# Designing a minibinder against a RelE/ParE family toxin

The target is a type II toxin-antitoxin system toxin of the RelE/ParE family, from candidate phyla bacteria.

Target sequence: MTQYTGKDIYADSNFEKEINLFPDDIREEMYLLFSELSDYGFLEYPNAKKLSGTDLFEVRVNHNGAWRCIYAYTQNHIVLLSAFRKKTMRTPLREINICLQRLTNLKN

Starting binder: MRKFSALQARAMAVAFRLRRELRERIERNGGGSEELKKLLKEVEEAIRDTAQYDMRDLREIERALDELEE

In silico complex, binder last:
């Protein structure tokens, strides 16, 4: 009846540098969500959502600010691409472009 | 590029929680006891090298922390 489609998560080296800047309470919440993401292969809104016009997704924590981690699906796994504190209502285009570049580099 | 499973992600979350709690206790107690400082060092090592630590190790640290009065 229940079938888990779990996927291992890979973290880009730039993502690792970025999430290390998060406070520990935010990192705790993010890694709990990454655990769920790995177990089920997806996260439901509001914990994650697809970024319109892209194949990127964001993990969402709204504790003492708006914290975001961008990820994408590859062939067999999930890649965490960036981590940042959102200062506006929309994800900056620069952040999206950086993630797309990082994802392209992994595919080549 | 670092790979982790769901279990490793959960272990990381626990380690970050313990580090926060230990730092808060040490600050509250005016620098903390040698026991608190030792536990903090162990948690910081676990965060640095998760291949060397698992949930059992983190639960032992959590247990030791719970046994301390403050």
């Amino acid at each position: 009846m229940t079938q888990y489609t779990g996927k291992d998560i890979y973290a880009d080296s730039n993502f690792e540098k970025e999430i290390n800047l998060f406070p520990d309470d935010i990192r705790e919440e993010m890694y709990l969500l990454f655990s769920e993401l790995s177990d089920y292969g997806f996260l439901e809104y509001p914990n994650a959502k697809k970024l319109s016009g892209t194949d990127l997704f964001e993990v969402r924590v709204n504790h003492n600010g708006a914290w975001r981690c961008i990820y994408a699906y590859t062939q067999n796994h999930i890649v965490l691409l960036s981590a940042f504190r959102k200062k506006t209502m929309r994800t900056p285009l620069r952040e999206i472009n950086i993630c797309l570049q990082r994802l392209t580099n992994l595919k080549n | 590029m670092r790979k982790f499973s769901a279990l490793q992600a959960r272990a990381m979350a626990v380690a970050f929680r313990l580090r926060r709690e230990l730092r808060e206790r040490i600050e509250r107690n005016g620098g903390g006891s040698e026991e608190l400082k030792k536990l903090l060092k162990e948690v910081e090592e676990a965060i640095r090298d998760t291949a060397q630590y698992d949930m059992r190790d983190l639960r032992e640290i959590e247990r030791a922390l719970d046994e301390l009065e403050e």

All the structures and binding effects here are computed rather than measured, and they may be mistaken.

Step 1. A13Y+F16Y changes two residues in the binder's first helix. A13 sits against the target's E28, Y31 and L32, while F16 lies across its D24, R27, E28 and Y31. Predicted binding is weaker, and the starting design remains the baseline. The mutant has no reliable modelled pose. A tyrosine may be too big for the space alanine fills, but this pair alone cannot tell us which mutation is responsible.

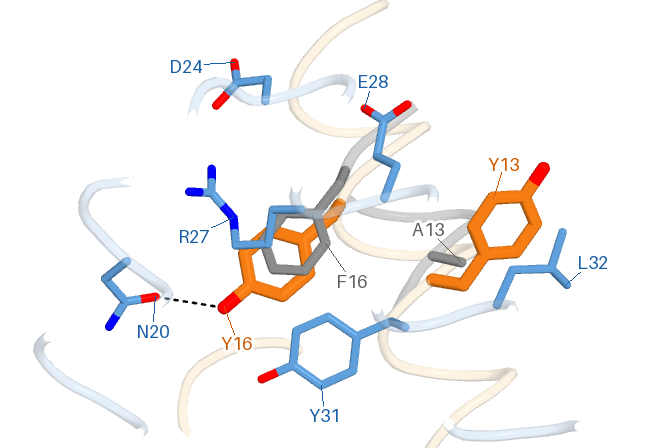
A13Y+F16Y near the target's D24, R27, E28, Y31 and L32, with old side chains in gray, new ones in orange and target residues in blue. The close-ups each come from a single predicted structure, whose polar contacts are dashed; the text counts only contacts that most of the models share.

Step 2. F16Y on its own adds a hydroxyl to the ring that rests on the target's D24, R27, E28 and Y31. Predicted affinity is about the same, so the baseline stays. Tyrosine touches the same residues as phenylalanine, although the binder's R2 slips away from the target's E16. With the hydroxyl tolerated, A13Y becomes the likelier cause of the drop in step 1.

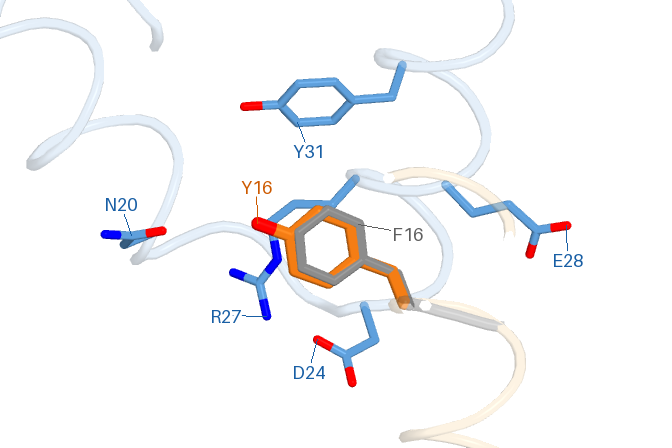
F16Y beside the target's D24, R27, E28 and Y31.

Step 3. A9L enlarges a first-helix residue that touches the target's F34 and S35. Computed binding goes up, and this design becomes the baseline. Leucine keeps those neighbours and also reaches the target's I9 and Y31, probably filling a hydrophobic space that alanine leaves partly empty. The binder's F4 adjusts, giving up its packing against the target's I9, Y31 and F34 and meeting A11 instead.

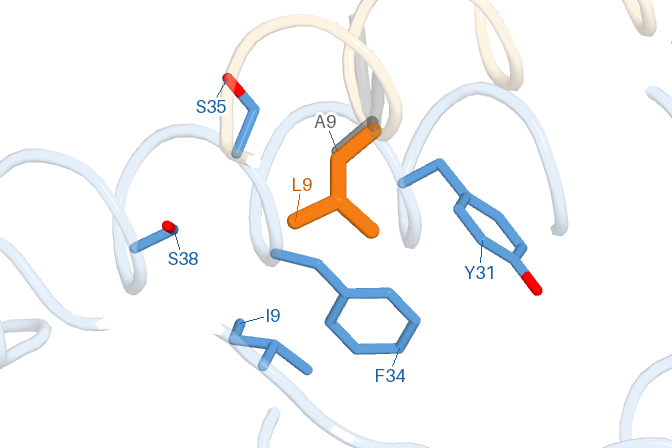
A9L among the target's I9, Y31, F34, S35 and S38.

Step 4. R19L replaces a first-helix arginine that forms a salt bridge with the target's D24 but also lies near the positive charge of its R27. Predicted affinity falls sharply, and the mutation is dropped. No dependable pose emerges. Leucine removes the like-charge pairing, yet offers nothing to a carboxylate, which suggests that D24 needs a polar partner here.

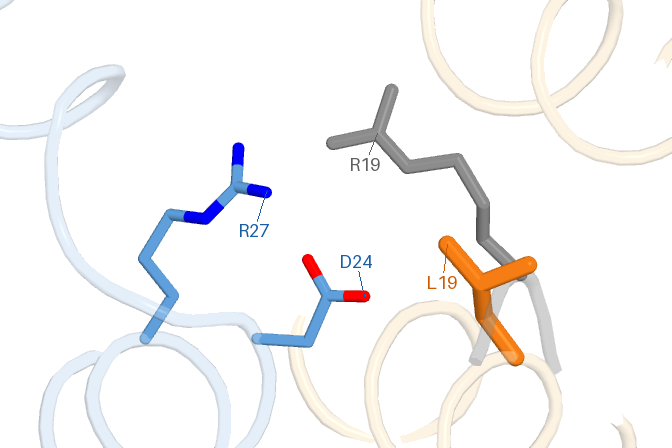
R19L near the target's D24 and R27.

Step 5. A6L+L9V alters the beginning of the first helix. A6 makes a backbone hydrogen bond to the target's S35, and L9 nestles among its I9, Y31, F34 and S35. The pair ranks far lower and is discarded. The binder shifts: L6 lands on the target's D8 and Y10, and the shorter V9 misses Y31. The binder's F4 moves onto the target's D12, V79 and L81, M1 leaves Y10 and L106, and R2 loses its backbone hydrogen bond to A11. Extra bulk at position 6, less reach at position 9, or both could be disturbing the fit.

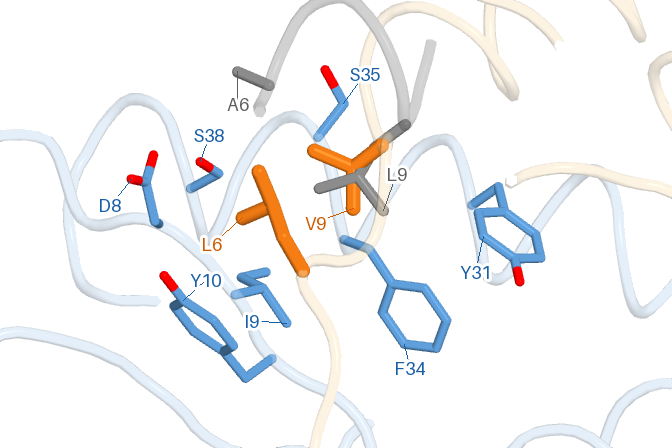
A6L+L9V with the target's D8, I9, Y10, Y31, F34 and S35.

Step 6. M1V+R2F changes the binder's N-terminus. M1, in a loop, lies on the target's Y10 and L106. R2, in a short strand, pairs backbone to backbone with the target's A11, while its side chain rests on E16 and forms a salt bridge with it. Computed binding goes down, leaving the baseline as it was. V1 reaches Y10 but falls short of L106. F2 keeps the backbone bond and touches the target's S13 and E16, and the binder's F4 now meets E16 too, but the salt bridge is gone. Either the shorter side chain or the lost charge could account for the drop.

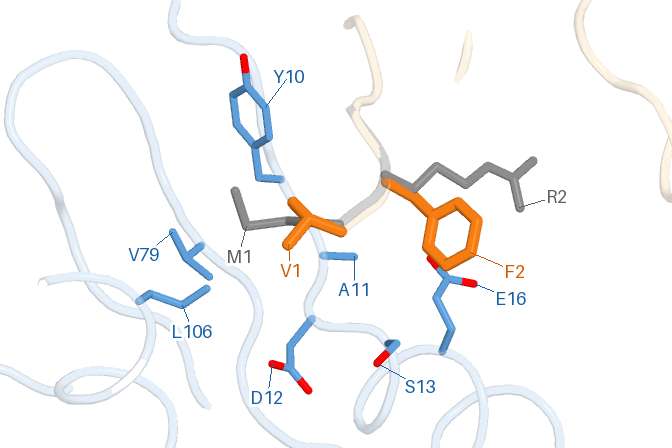
M1V+R2F near the target's Y10, A11, S13, E16 and L106.

Step 7. R2W swaps only that arginine, the partner of the target's A11 and E16. Predicted binding is much weaker, so R2 stays. Tryptophan preserves the backbone bond to A11 but loses all contact with E16. Both aromatic replacements give up the salt bridge, so the likely lesson is that strand pairing alone is not enough, and that a positive side chain suits this spot.

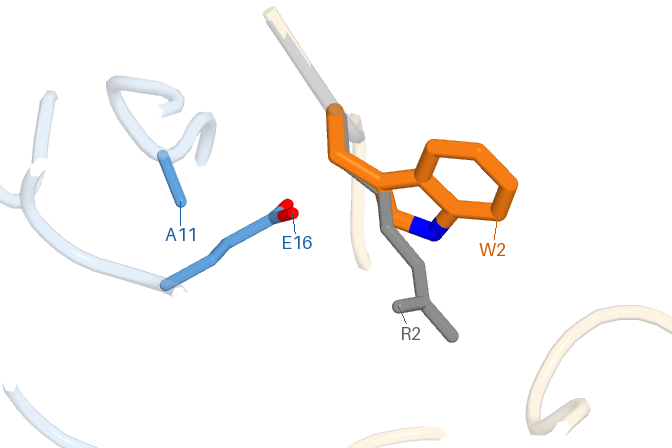
R2W beside the target's A11 and E16.

Step 8. R17D reverses the charge of a first-helix residue that lies against the target's E28 and forms a salt bridge with it. Computed binding drops steeply, and the baseline holds. The complex cannot be modelled with confidence. Aspartate presumably turns an attraction into a repulsion, along a target helix that is already rich in acidic residues.

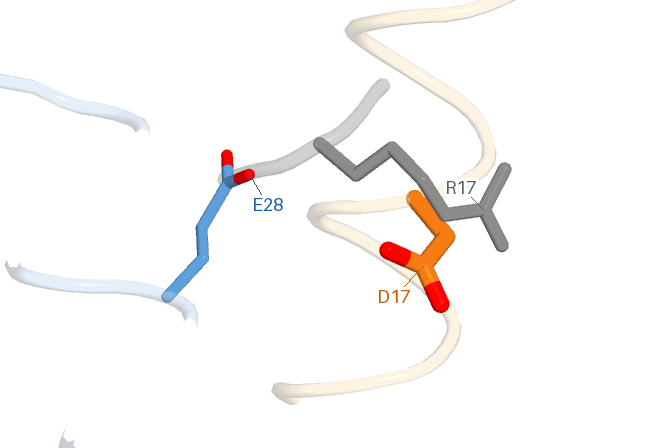
R17D near the target's E28.

Step 9. M1F+R19F puts aromatic rings in place of M1, which touches the target's Y10 and L106, and R19, which pairs with its D24. The design ranks much lower and is set aside. Again there is no trustworthy pose to inspect. The result fits step 4, where a nonpolar residue also displaced D24's partner, though M1F may contribute.

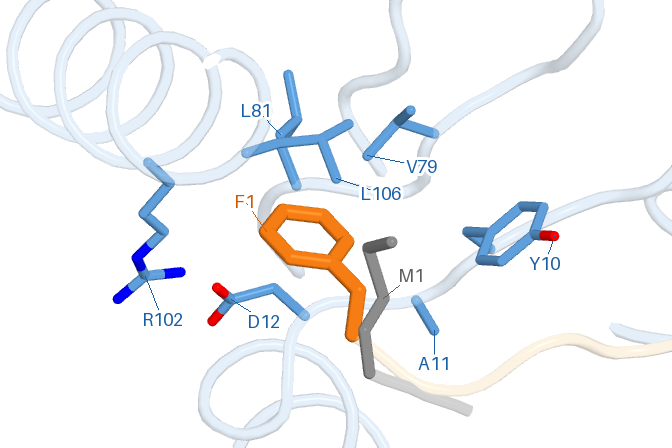
M1F with target residues including Y10, V79, L81 and L106.

Step 10. E69V sits in the loop at the binder's C-terminus, where the glutamate has no lasting contact with the target. Predicted affinity hardly moves, and the mutation is not kept. Valine makes no steady contact either, so this position appears to lie outside the interface.

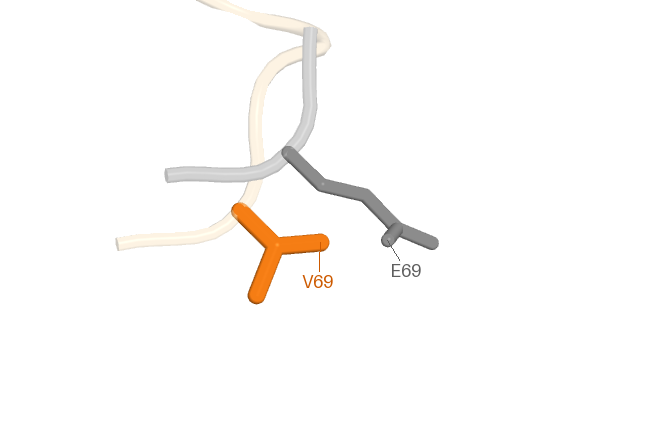
E69V, with no target residue near enough to draw.

Step 11. R19H+R20G replaces neighbouring arginines in the first helix. R19 has its salt bridge to the target's D24, close to R27, while R20 touches the target's D25 and forms a salt bridge with E28. Predicted binding is stronger, and both mutations enter the baseline. H19 rests against D24 and hydrogen bonds to it, G20 only grazes D24, and the binder's F16 loses touch with that residue. Unlike leucine or phenylalanine, histidine can satisfy the carboxylate, and being mostly neutral it may also ease the repulsion from R27. The gain comes despite losing R20's salt bridge, but neither mutation is tested alone, so the credit belongs to the pair.

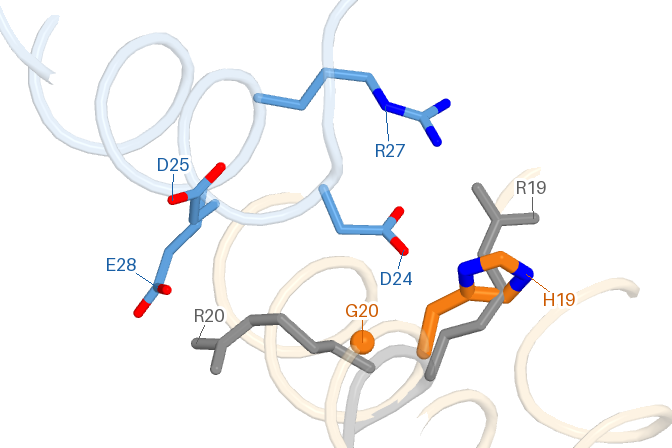
R19H+R20G near the target's D24, D25, R27 and E28.

Step 12. A6K+G20P changes two lightly engaged positions in the first helix. A6 just brushes the target's S35, S38 and D39, and G20 skims its D24. Predicted affinity falls a long way, and the baseline is unchanged. No convincing pose is found. Proline lacks the backbone NH that a helix relies on and may distort it, while lysine may be too large for position 6, as leucine may have been in step 5. The two effects cannot be separated.

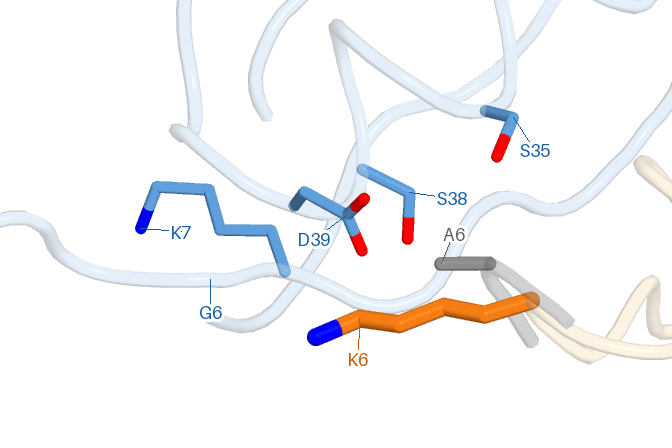
A6K near the target's S35, S38 and D39.

Step 13. A11M lengthens a residue in the binder's first helix that has no steady contact with the target. The design ranks higher and becomes the baseline. Methionine makes no steady target contact either, so the contacts do not explain the gain. An effect on the binder's own packing is possible, but that is a guess.

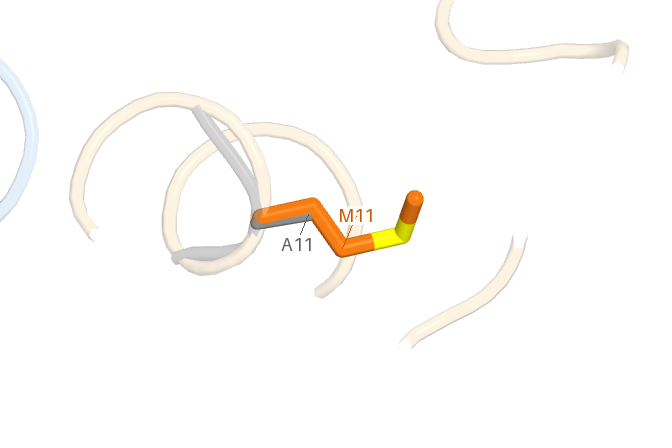
A11M in the binder, with no target residue close enough to show.

Step 14. F16Y+K41A combines a change to the ring that now lies on the target's R27, E28 and Y31 with one in the binder's second helix, where K41 has no regular target partner. Computed binding is essentially level, and neither mutation is carried forward. Y16 keeps the same neighbours and A41 gains none, which is consistent with two neutral changes.

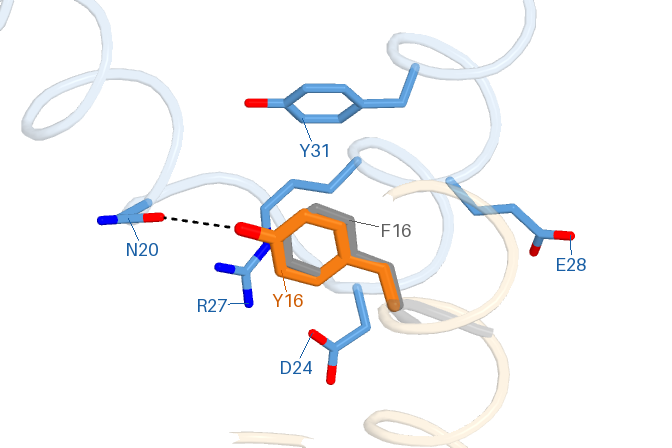
F16Y with the target's R27, E28 and Y31 and the nearby N20 and D24.

Step 15. R48E flips a charge in the second helix, at a position with no persistent target contact. There is no real change in predicted binding, so R48 remains. The glutamate also stays clear of the target. Set beside R17D, this suggests that where a charge sits matters more than the binder's net charge.

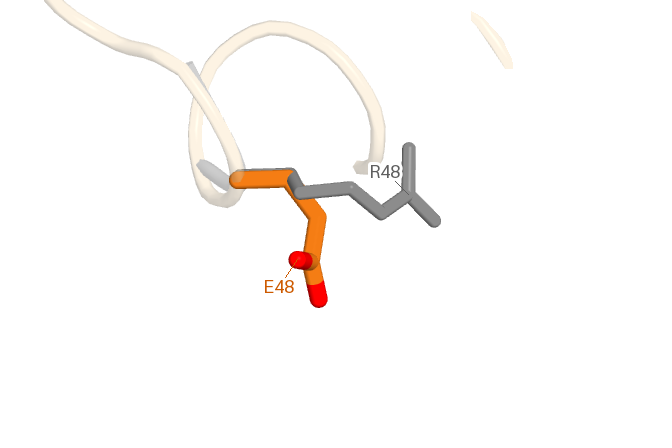
R48E, with no target residue within drawing range.

Step 16. F16Y is tried alone on the current baseline, where F16 contacts the target's R27, E28 and Y31. It ranks about equally, and phenylalanine is retained. Tyrosine covers the same residues, while the binder's F4 loses its packing against the target's A11. As before, the ring seems to do the work, with the hydroxyl adding little.

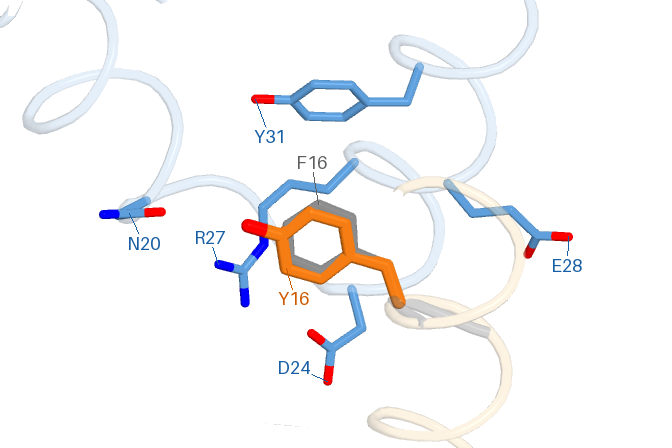
F16Y alongside the target's N20, D24, R27, E28 and Y31.

The best design overall is the baseline from step 13, which carries A9L+A11M+R19H+R20G. Its predicted binding is much stronger than that of the starting design, and its interface is modelled with confidence.

Final binder: MRKFSALQLRMMAVAFRLHGELRERIERNGGGSEELKKLLKEVEEAIRDTAQYDMRDLREIERALDELEE

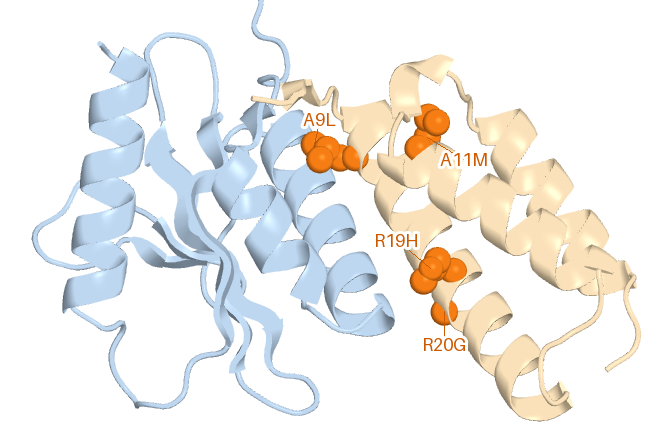
The final complex, with the target in pale blue, the binder in pale orange and the side chains that differ from the start as orange spheres.

For this target, the predictions favor a short strand followed by a helix. The binder's R2 and F4 pair through their backbones with the target's A11 and I9. Around that pairing, a long side chain such as M1 spans the target's Y10 and L106, and the positive R2 and K3 meet its E16 and D8.

Along the helix, the favored core is hydrophobic. Leucine at binder position 9 reaches the target's I9, Y31 and F34, M12 rests on Y31, and a small residue at 13 fits against E28, Y31 and L32. Either phenylalanine or tyrosine serves at 16. Polar partners flank this core: the binder's R10 pairs with the target's D39, R17 with E28, and H19, accompanied by G20, with D24. Methionine is preferred to alanine at binder position 11 for reasons that remain unclear, while the changes tried at 41, 48 and 69 make little difference.

The predictions argue most directly against tryptophan at binder position 2, a negative charge at 17 and a nonpolar residue at 19. Bulk at 6 or 13, valine at 1 or 9, phenylalanine at 1 or 2 and proline at 20 are also suspect, though each appears only in combination with another mutation.